Designing a minibinder for a Desulfofundulus HIRAN domain-containing protein

Target sequence: MLDRSLVFTLANRLCRLGVPRPDALRRAWRMIKQKRFATRVAGVTFGRRQEALARLVKYPAGAVRFRLAREPNGFDPNAVAVYAEVAGKGRYKIGYLPRGAAALFSAVLDREGTAVRVAEGRVTGGRYAGWNRGLNLVLELAGCADVREAA

Starting binder sequence: MNEIKKIFKKYGIDDPRMMYPEFMRSAKLDGADKAIKESVFSVKYLLSKNEKYKNDPEKLKKELKKFKKELKKAEKKLKA

Predicted structure:
């Protein structure tokens, strides 16, 4: 359920990260009302992830999907990994949601009656030598009825 | 500034907040040797696009060995 209870859960998570309570409430309400949330993917320079991003831009539209997966660990119990999937080729970790987004979306992913889907994924940068590529996502929230369809 | 962050910045990683947290996560979960190897892949990709190195594979190889040594030394100091 995308409701007042979830708003307070999200705000409390932001407060634990040091966001002042008025800002935390404002951001939590915005997330629930807008239902679409733009975020960058963190950690895209680590390992072979830059090489992976460079390959992803060469696939035709619709061949690549991005998936979120909970990855709680001793470093970050809220961690949400971001994977790229190409049909017939398994998946590759591109990075993680940033700490703030992870705190919010881990709560949504763990909550019964809510779901998150990756509506868009766009590889950015890389137009010049030495310029790192990035990945921007648009995440969509879904309520109880939408969760039954998505799950 | 953390010595590992300084090394990443020296080798052209402009946002050490992104690389440093990933290094620490990998070191904790997969071990320091794995985290260092993954960092070398990152720097190799970056330097292979650089005008100084893209046509000089021996120079690239030397620079990567320097990076690996520096990172390994800094990681050992962090554990001590």
């Amino acid at each position: 359920m995308l409701d007042r209870s979830l708003v307070f859960t999200l705000a409390n998570r932001l407060c634990r990260l040091g966001v002042p309570r008025p800002d935390a409430l404002r951001r939590a309400w915005r997330m629930i009302k807008q239902k679409r949330f733009a975020t960058r993917v963190a950690g895209v320079t680590f390992g072979r992830r830059q090489e992976a991003l460079a390959r992803l831009v060469k696939y035709p539209a619709g061949a690549v999907r991005f998936r979120l997966a909970r990855e709680p660990n001793g470093f970050d119990p809220n961690a949400v990994a971001v994977y790229a999937e190409v049909a017939g080729k398994g998946r590759y970790k591109i990075g993680y949601l940033p700490r703030g987004a992870a705190a919010l979306f881990s709560a949504v992913l763990d909550r019964e009656g809510t779901a998150v889907r990756v509506a868009e994924g766009r590889v950015t940068g890389g137009r010049y030598a030495g310029w790192n590529r990035g990945l921007n996502l648009v995440l969509e929230l879904a309520g109880c009825a939408d969760v039954r369809e998505a799950a | 500034m953390n010595e590992i962050k300084k090394i990443f910045k020296k080798y052209g990683i402009d946002d050490p907040r992104m690389m440093y947290p990933e290094f620490m996560r990998s070191a904790k979960l997969d071990g320091a040797d794995k985290a260092i190897k993954e960092s070398v892949f990152s720097v190799k990709y970056l330097l292979s696009k650089n005008e100084k190195y893209k046509n000089d594979p021996e120079k690239l190889k030397k620079e990567l060995k320097k990076f690996k040594k520096e990172l390994k030394k800094a990681e050992k100091k962090l554990k001590a």

All structures and binding changes described here come from a structure prediction model's assessment of each variant, and none has been measured.

1. The starting binder is the first working design, the one against which a variant is compared. What does changing its Phe41 to Ile do? Result: Predicted binding is weaker. Phe41, in helix 3, lies against the target's loop residues Gly47 and Arg48, and with Ile the model cannot place the binder reliably. The flat ring may cover this loop better than a short, branched side chain in the present setting. Phe41 stays.

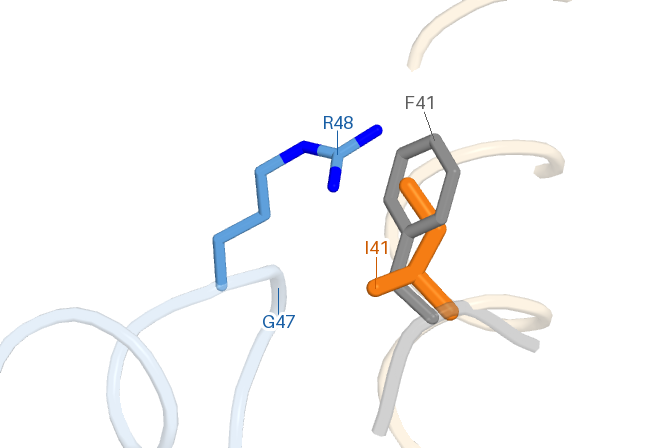
Binder Phe41 to Ile beside target Gly47 and Arg48, with the old side chain gray, the new one orange and target residues blue. Here and below, any dashes link polar atoms that lie close in one sampled model; the discussion ignores those that don't recur across predictions.

2. How does the binder fare with Glu38 to Gln, Phe41 to Ser and Ser42 to Gln together? Result: The modelled interface deteriorates sharply, leaving no dependable binding arrangement. All three original residues meet the same target loop. Glu38 and Ser42 touch Phe46 and form backbone-to-backbone hydrogen bonds with Gly47, and Ser42 also bonds to the backbone of Thr45 and Gly47. This close fit is probably disturbed, but no single change can be blamed. All three are dropped.

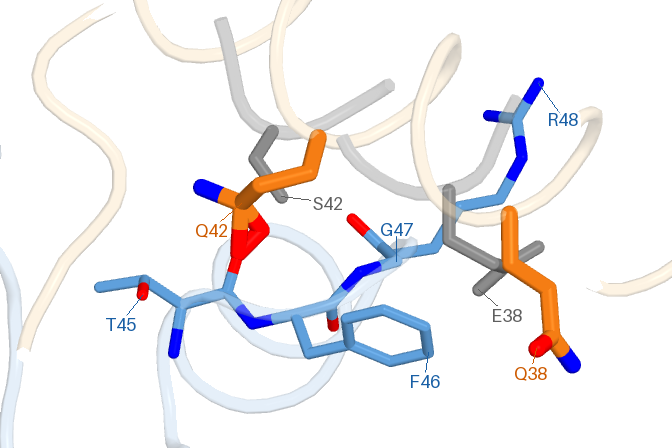
Binder Ser42 to Gln and Glu38 to Gln, with target Thr45, Phe46, Gly47 and Arg48.

3. What about binder Glu38 to Ser on its own? Result: The change is predicted to be damaging. Glu38 rests against target Phe46 and Gly47, whereas the Ser variant has no trustworthy placement. Ser could in principle make the same backbone hydrogen bond, so the contacts leave the cause unclear. Glu38 stays.

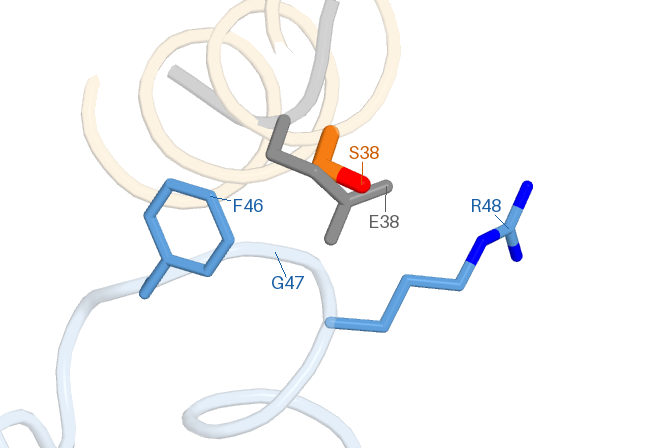
Binder Glu38 to Ser, with target Phe46, Gly47 and Arg48.

4. What follows from combining Pro21 to Arg, Arg25 to Ile and Phe41 to Ile in the binder? Result: The modelled interaction gets stronger. In helix 2, Arg21 lies against target Phe75, which Pro only grazed, although it also brings a positive charge near target Arg99. Ile25 keeps the contacts with Phe75 and Tyr96 and adds Asn73, and a nonpolar side chain plausibly suits these rings. Ile41 retains the contacts with Gly47 and Arg48. Since Ile41 was unfavorable alone, the helix 2 changes are the likelier source of the gain, though neither is isolated. All three enter the working design.

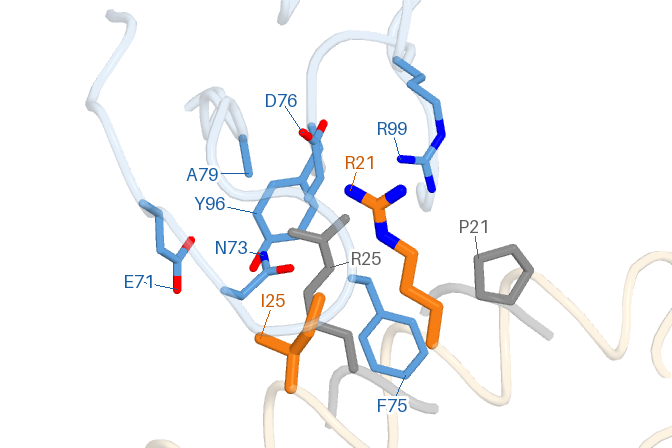
Binder Arg25 to Ile and Pro21 to Arg, with target residues including Asn73, Phe75, Tyr96 and Arg99.

5. Does changing binder Ser26 to Glu matter? Result: It is predicted to be tolerated, with about the same outcome. Both side chains touch target Phe46 from helix 2. The position seems to have room for a longer, charged residue, but Glu finds no new partner. The working design keeps Ser26.

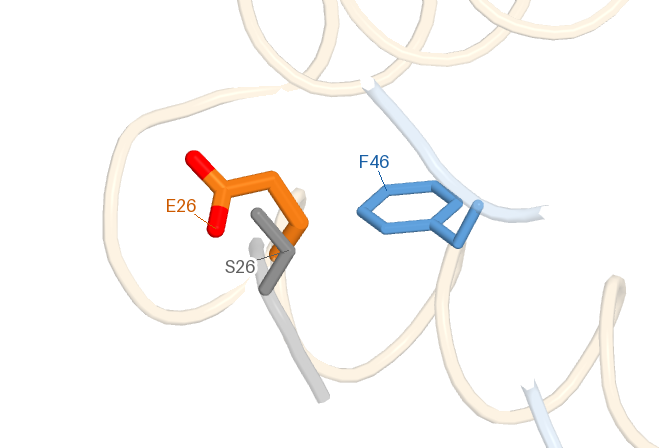
Binder Ser26 to Glu, with target Phe46.

6. What is the effect of binder Ser39 to Phe? Result: Predicted binding is much weaker. Ser39, in helix 3, only brushes target Phe46, and with Phe the model finds no convincing complex. Two aromatic rings can pack well together, but there may be too little space here for the second. Ser39 stays.

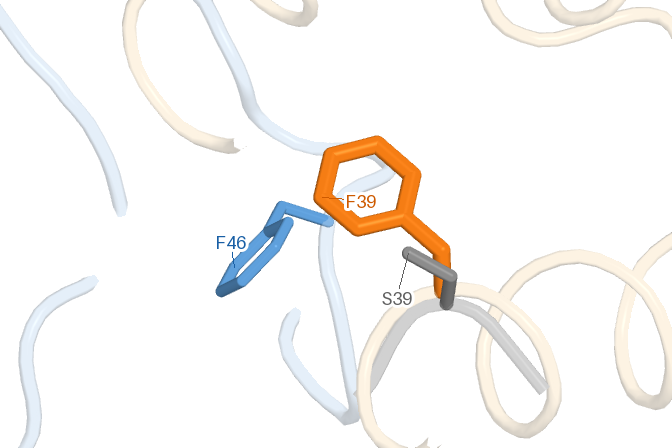
Binder Ser39 to Phe, with target Phe46.

7. How does the interface respond to binder Ile25 to Phe? Result: The change is predicted to be very damaging. Ile25 fits against target Asn73, Phe75 and Tyr96, while the Phe variant cannot be positioned with confidence. Both residues are hydrophobic, which suggests that the shape of the larger, rigid ring is the problem. Ile25 stays.

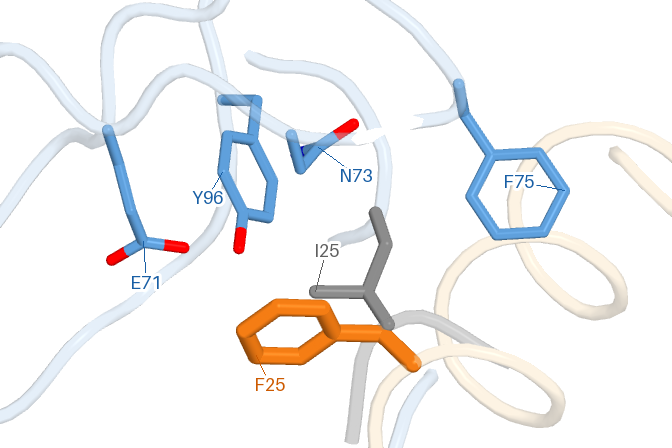
Binder Ile25 to Phe, with target Glu71, Asn73, Phe75 and Tyr96.

8. What does Glu38 to Ser do in the binder that now carries Arg21, Ile25 and Ile41? Result: The modelled interface improves greatly. In this working design, Glu38 touches target Phe46 and Gly47 but lacks its original backbone hydrogen bond to Gly47. Ser38 restores the bond and still contacts Phe46, perhaps because a small side chain lets the backbones draw together. The same change was unfavorable in variant 3, so its value apparently depends on the rest of the binder. Ser38 is carried forward.

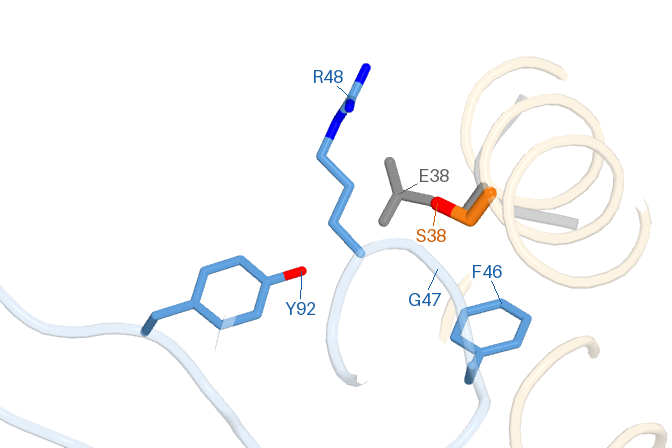
Binder Glu38 to Ser, with target Phe46, Gly47, Arg48 and Tyr92.

9. With Ser38 in place, what comes of binder Ile25 to Phe? Result: Predicted binding is again far weaker. The packing of Ile25 against target Asn73, Phe75 and Tyr96 gives way to an uncertain placement. The same outcome in two backgrounds supports the idea that the ring fits poorly here. Ile25 is retained.

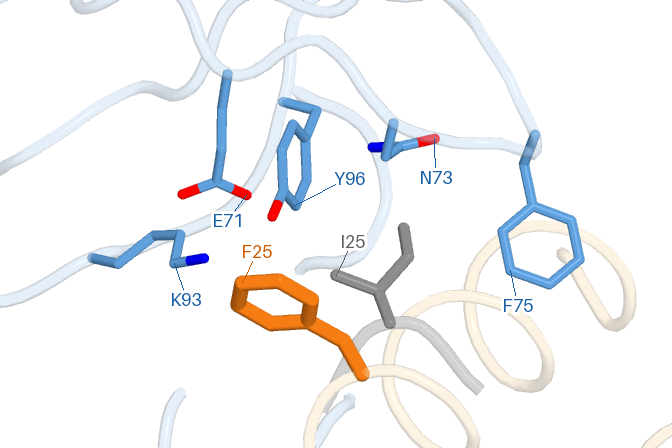
Binder Ile25 to Phe, with target residues including Asn73, Phe75, Lys93 and Tyr96.

10. What happens with binder Phe23 to Asn? Result: The modelled interaction gets much weaker, and no reliable complex emerges. Phe23 makes only glancing contact with target Phe46, too little to explain the loss. Its ring may instead support helix 2 within the binder's fold, a job for which the small, polar Asn is ill suited. Phe23 stays.

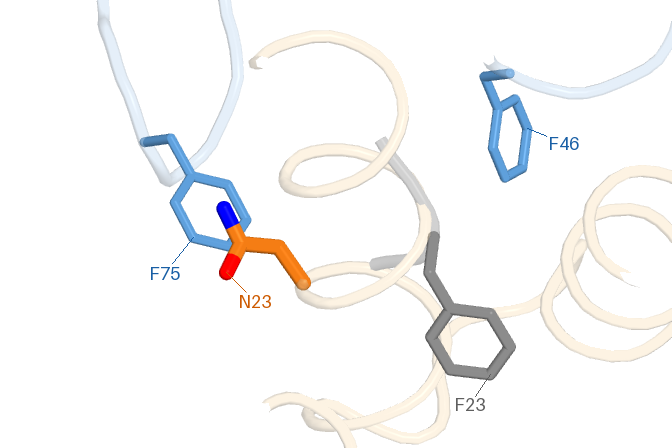
Binder Phe23 to Asn, with the variant overlaid on the earlier design's pose near target Phe46 and Phe75.

11. Where does binder Leu29 to Phe lead? Result: The modelled interface deteriorates. Leu29, in helix 2, lightly touches target Glu71 and Lys93, and Phe packs more fully against Glu71. Elsewhere, binder Arg21 is no longer close to target Arg99, and binder Ser38 loses its backbone hydrogen bond to Gly47. The ring may shift the binder enough to cost more than it gains locally. Leu29 stays.

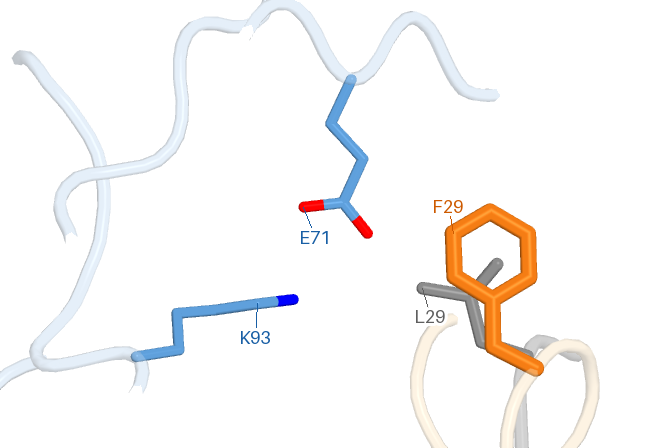
Binder Leu29 to Phe, with target Glu71 and Lys93.

12. What do Met18 to Tyr, Ile41 to Gln and Ser42 to Gln do to the binder as a set? Result: They are predicted to be highly damaging, and the binder's position becomes uncertain. In the working design, Met18 touches target Gly43, Ile41 covers Gly47 and Arg48, and Ser42 hydrogen-bonds to the backbone of Thr45 and Gly47. Gln42 also featured in variant 2 and may be too long for these bonds, but it is never tested alone. None of the changes is kept.

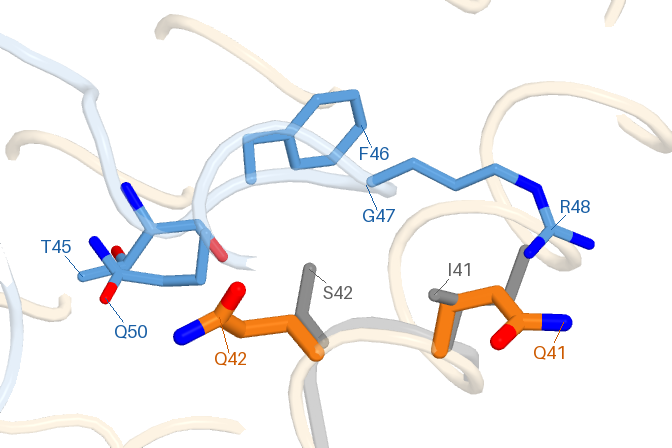
Binder Ser42 to Gln and Ile41 to Gln, with the variant overlaid on the earlier design's pose near target Thr45, Phe46, Gly47, Arg48 and Gln50.

13. What is the outcome of binder Arg21 to Tyr? Result: Predicted binding is much weaker. Tyr keeps the contact with target Phe75, adds one with Tyr96, hydrogen-bonds to Asn73 and removes the like-charge pairing with Arg99. These all look favorable, so the contacts do not account for the outcome. Arg21 stays.

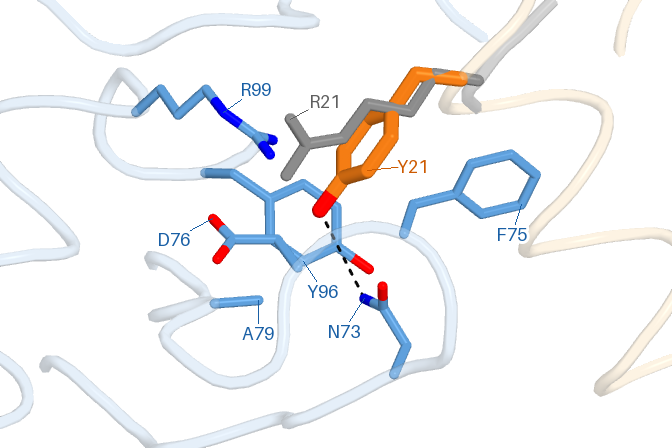
Binder Arg21 to Tyr, with target residues including Asn73, Phe75, Tyr96 and Arg99.

14. How does binder Ser38 to Pro affect the complex? Result: The modelled interaction gets far weaker. The binder sits differently, with Pro38 against target Gly130 and Trp131, and the position loses both its Phe46 contact and its backbone bond to Gly47. Proline has no backbone NH and tends to distort helices, either of which could upset the fit. Ser38 stays.

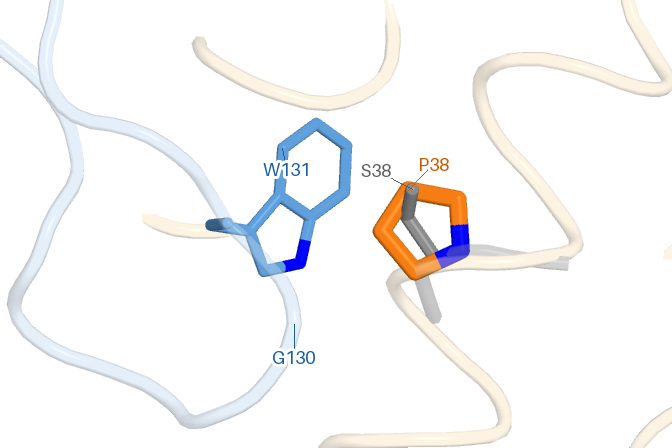
Binder Ser38 to Pro, with the old binder overlaid on the new pose near target Gly130 and Trp131.

15. What does binder Tyr45 to Asn bring? Result: The change is predicted to be advantageous. Tyr45, in helix 3, packs against target Gln50, whereas Asn just skims Gln50 and Gly47. Binder Lys37 also comes near the similarly charged target Arg48. Neither difference explains a gain, though shedding a bulky ring might let the helix settle more comfortably. Asn45 joins the working design.

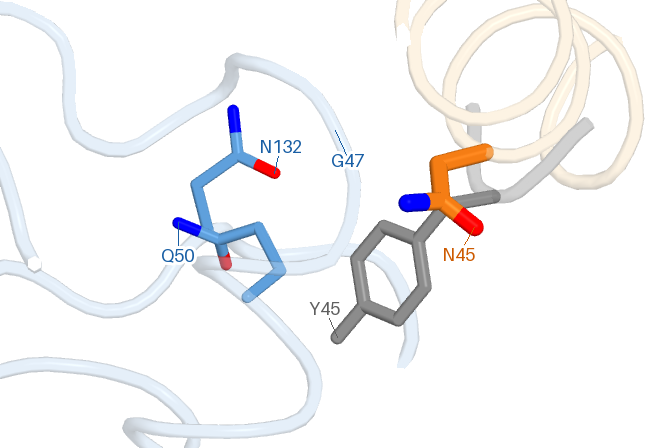
Binder Tyr45 to Asn, with target Gly47, Gln50 and Asn132.

16. What is the consequence of binder Ile25 to Glu? Result: The modelled interface deteriorates severely. Glu loses the packing against target Phe75 and Tyr96 and hardly reaches Asn73. Binder Met18 gains a contact with target Ala42, but binder Leu29 no longer packs against Glu71. A carboxylate is probably a poor partner for this aromatic patch. Ile25 stays.

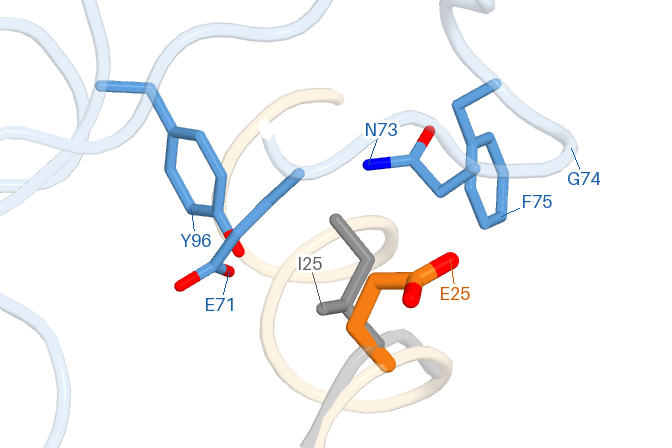
Binder Ile25 to Glu, with target Glu71, Asn73, Gly74, Phe75 and Tyr96.

The best design overall is variant 15, which carries Arg21, Ile25, Ser38, Ile41 and Asn45. Its interface is modelled with confidence, and its predicted binding is much stronger than that of the starting binder.

Final binder sequence: MNEIKKIFKKYGIDDPRMMYREFMISAKLDGADKAIKSSVISVKNLLSKNEKYKNDPEKLKKELKKFKKELKKAEKKLKA

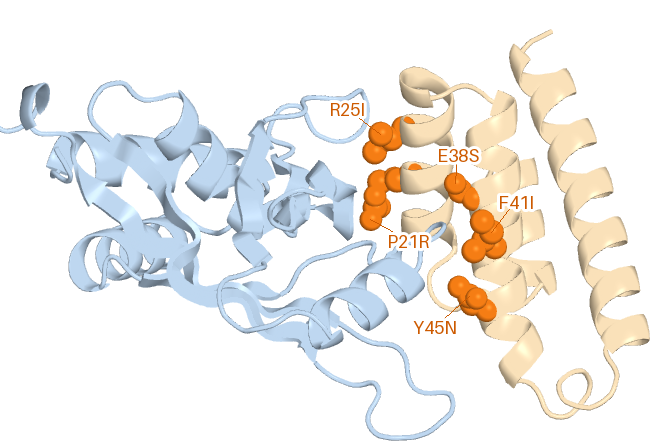
The whole final complex, with the target pale blue, the binder pale orange and side chains that differ from the start shown as orange spheres.

The predictions favor a binder that covers the target's Phe46, Phe75 and Tyr96 with helix 2. Binder position 25 does best with a compact hydrophobic residue, Ile rather than Phe or Glu, and position 21 with Arg rather than Tyr. Binder Met19 packs against Phe46, Tyr20 and Met24 against Phe75, and Glu22 forms a salt bridge with target Arg49, though none of these four is varied. Position 26 accepts Ser or Glu.

Along helix 3, the predictions favor small polar side chains and backbone hydrogen bonds at the target's Thr45 to Gly47 loop. Binder Ser42 supplies such bonds, as does Ser38, which helps only once Arg21, Ile25 and Ile41 are present. Ile41 covers target Gly47 and Arg48, and Asn is preferred to Tyr at position 45. The modelled outcomes argue against Phe at binder positions 29 and 39, Pro at 38, Asn in place of Phe23 and, less certainly, Gln at 42.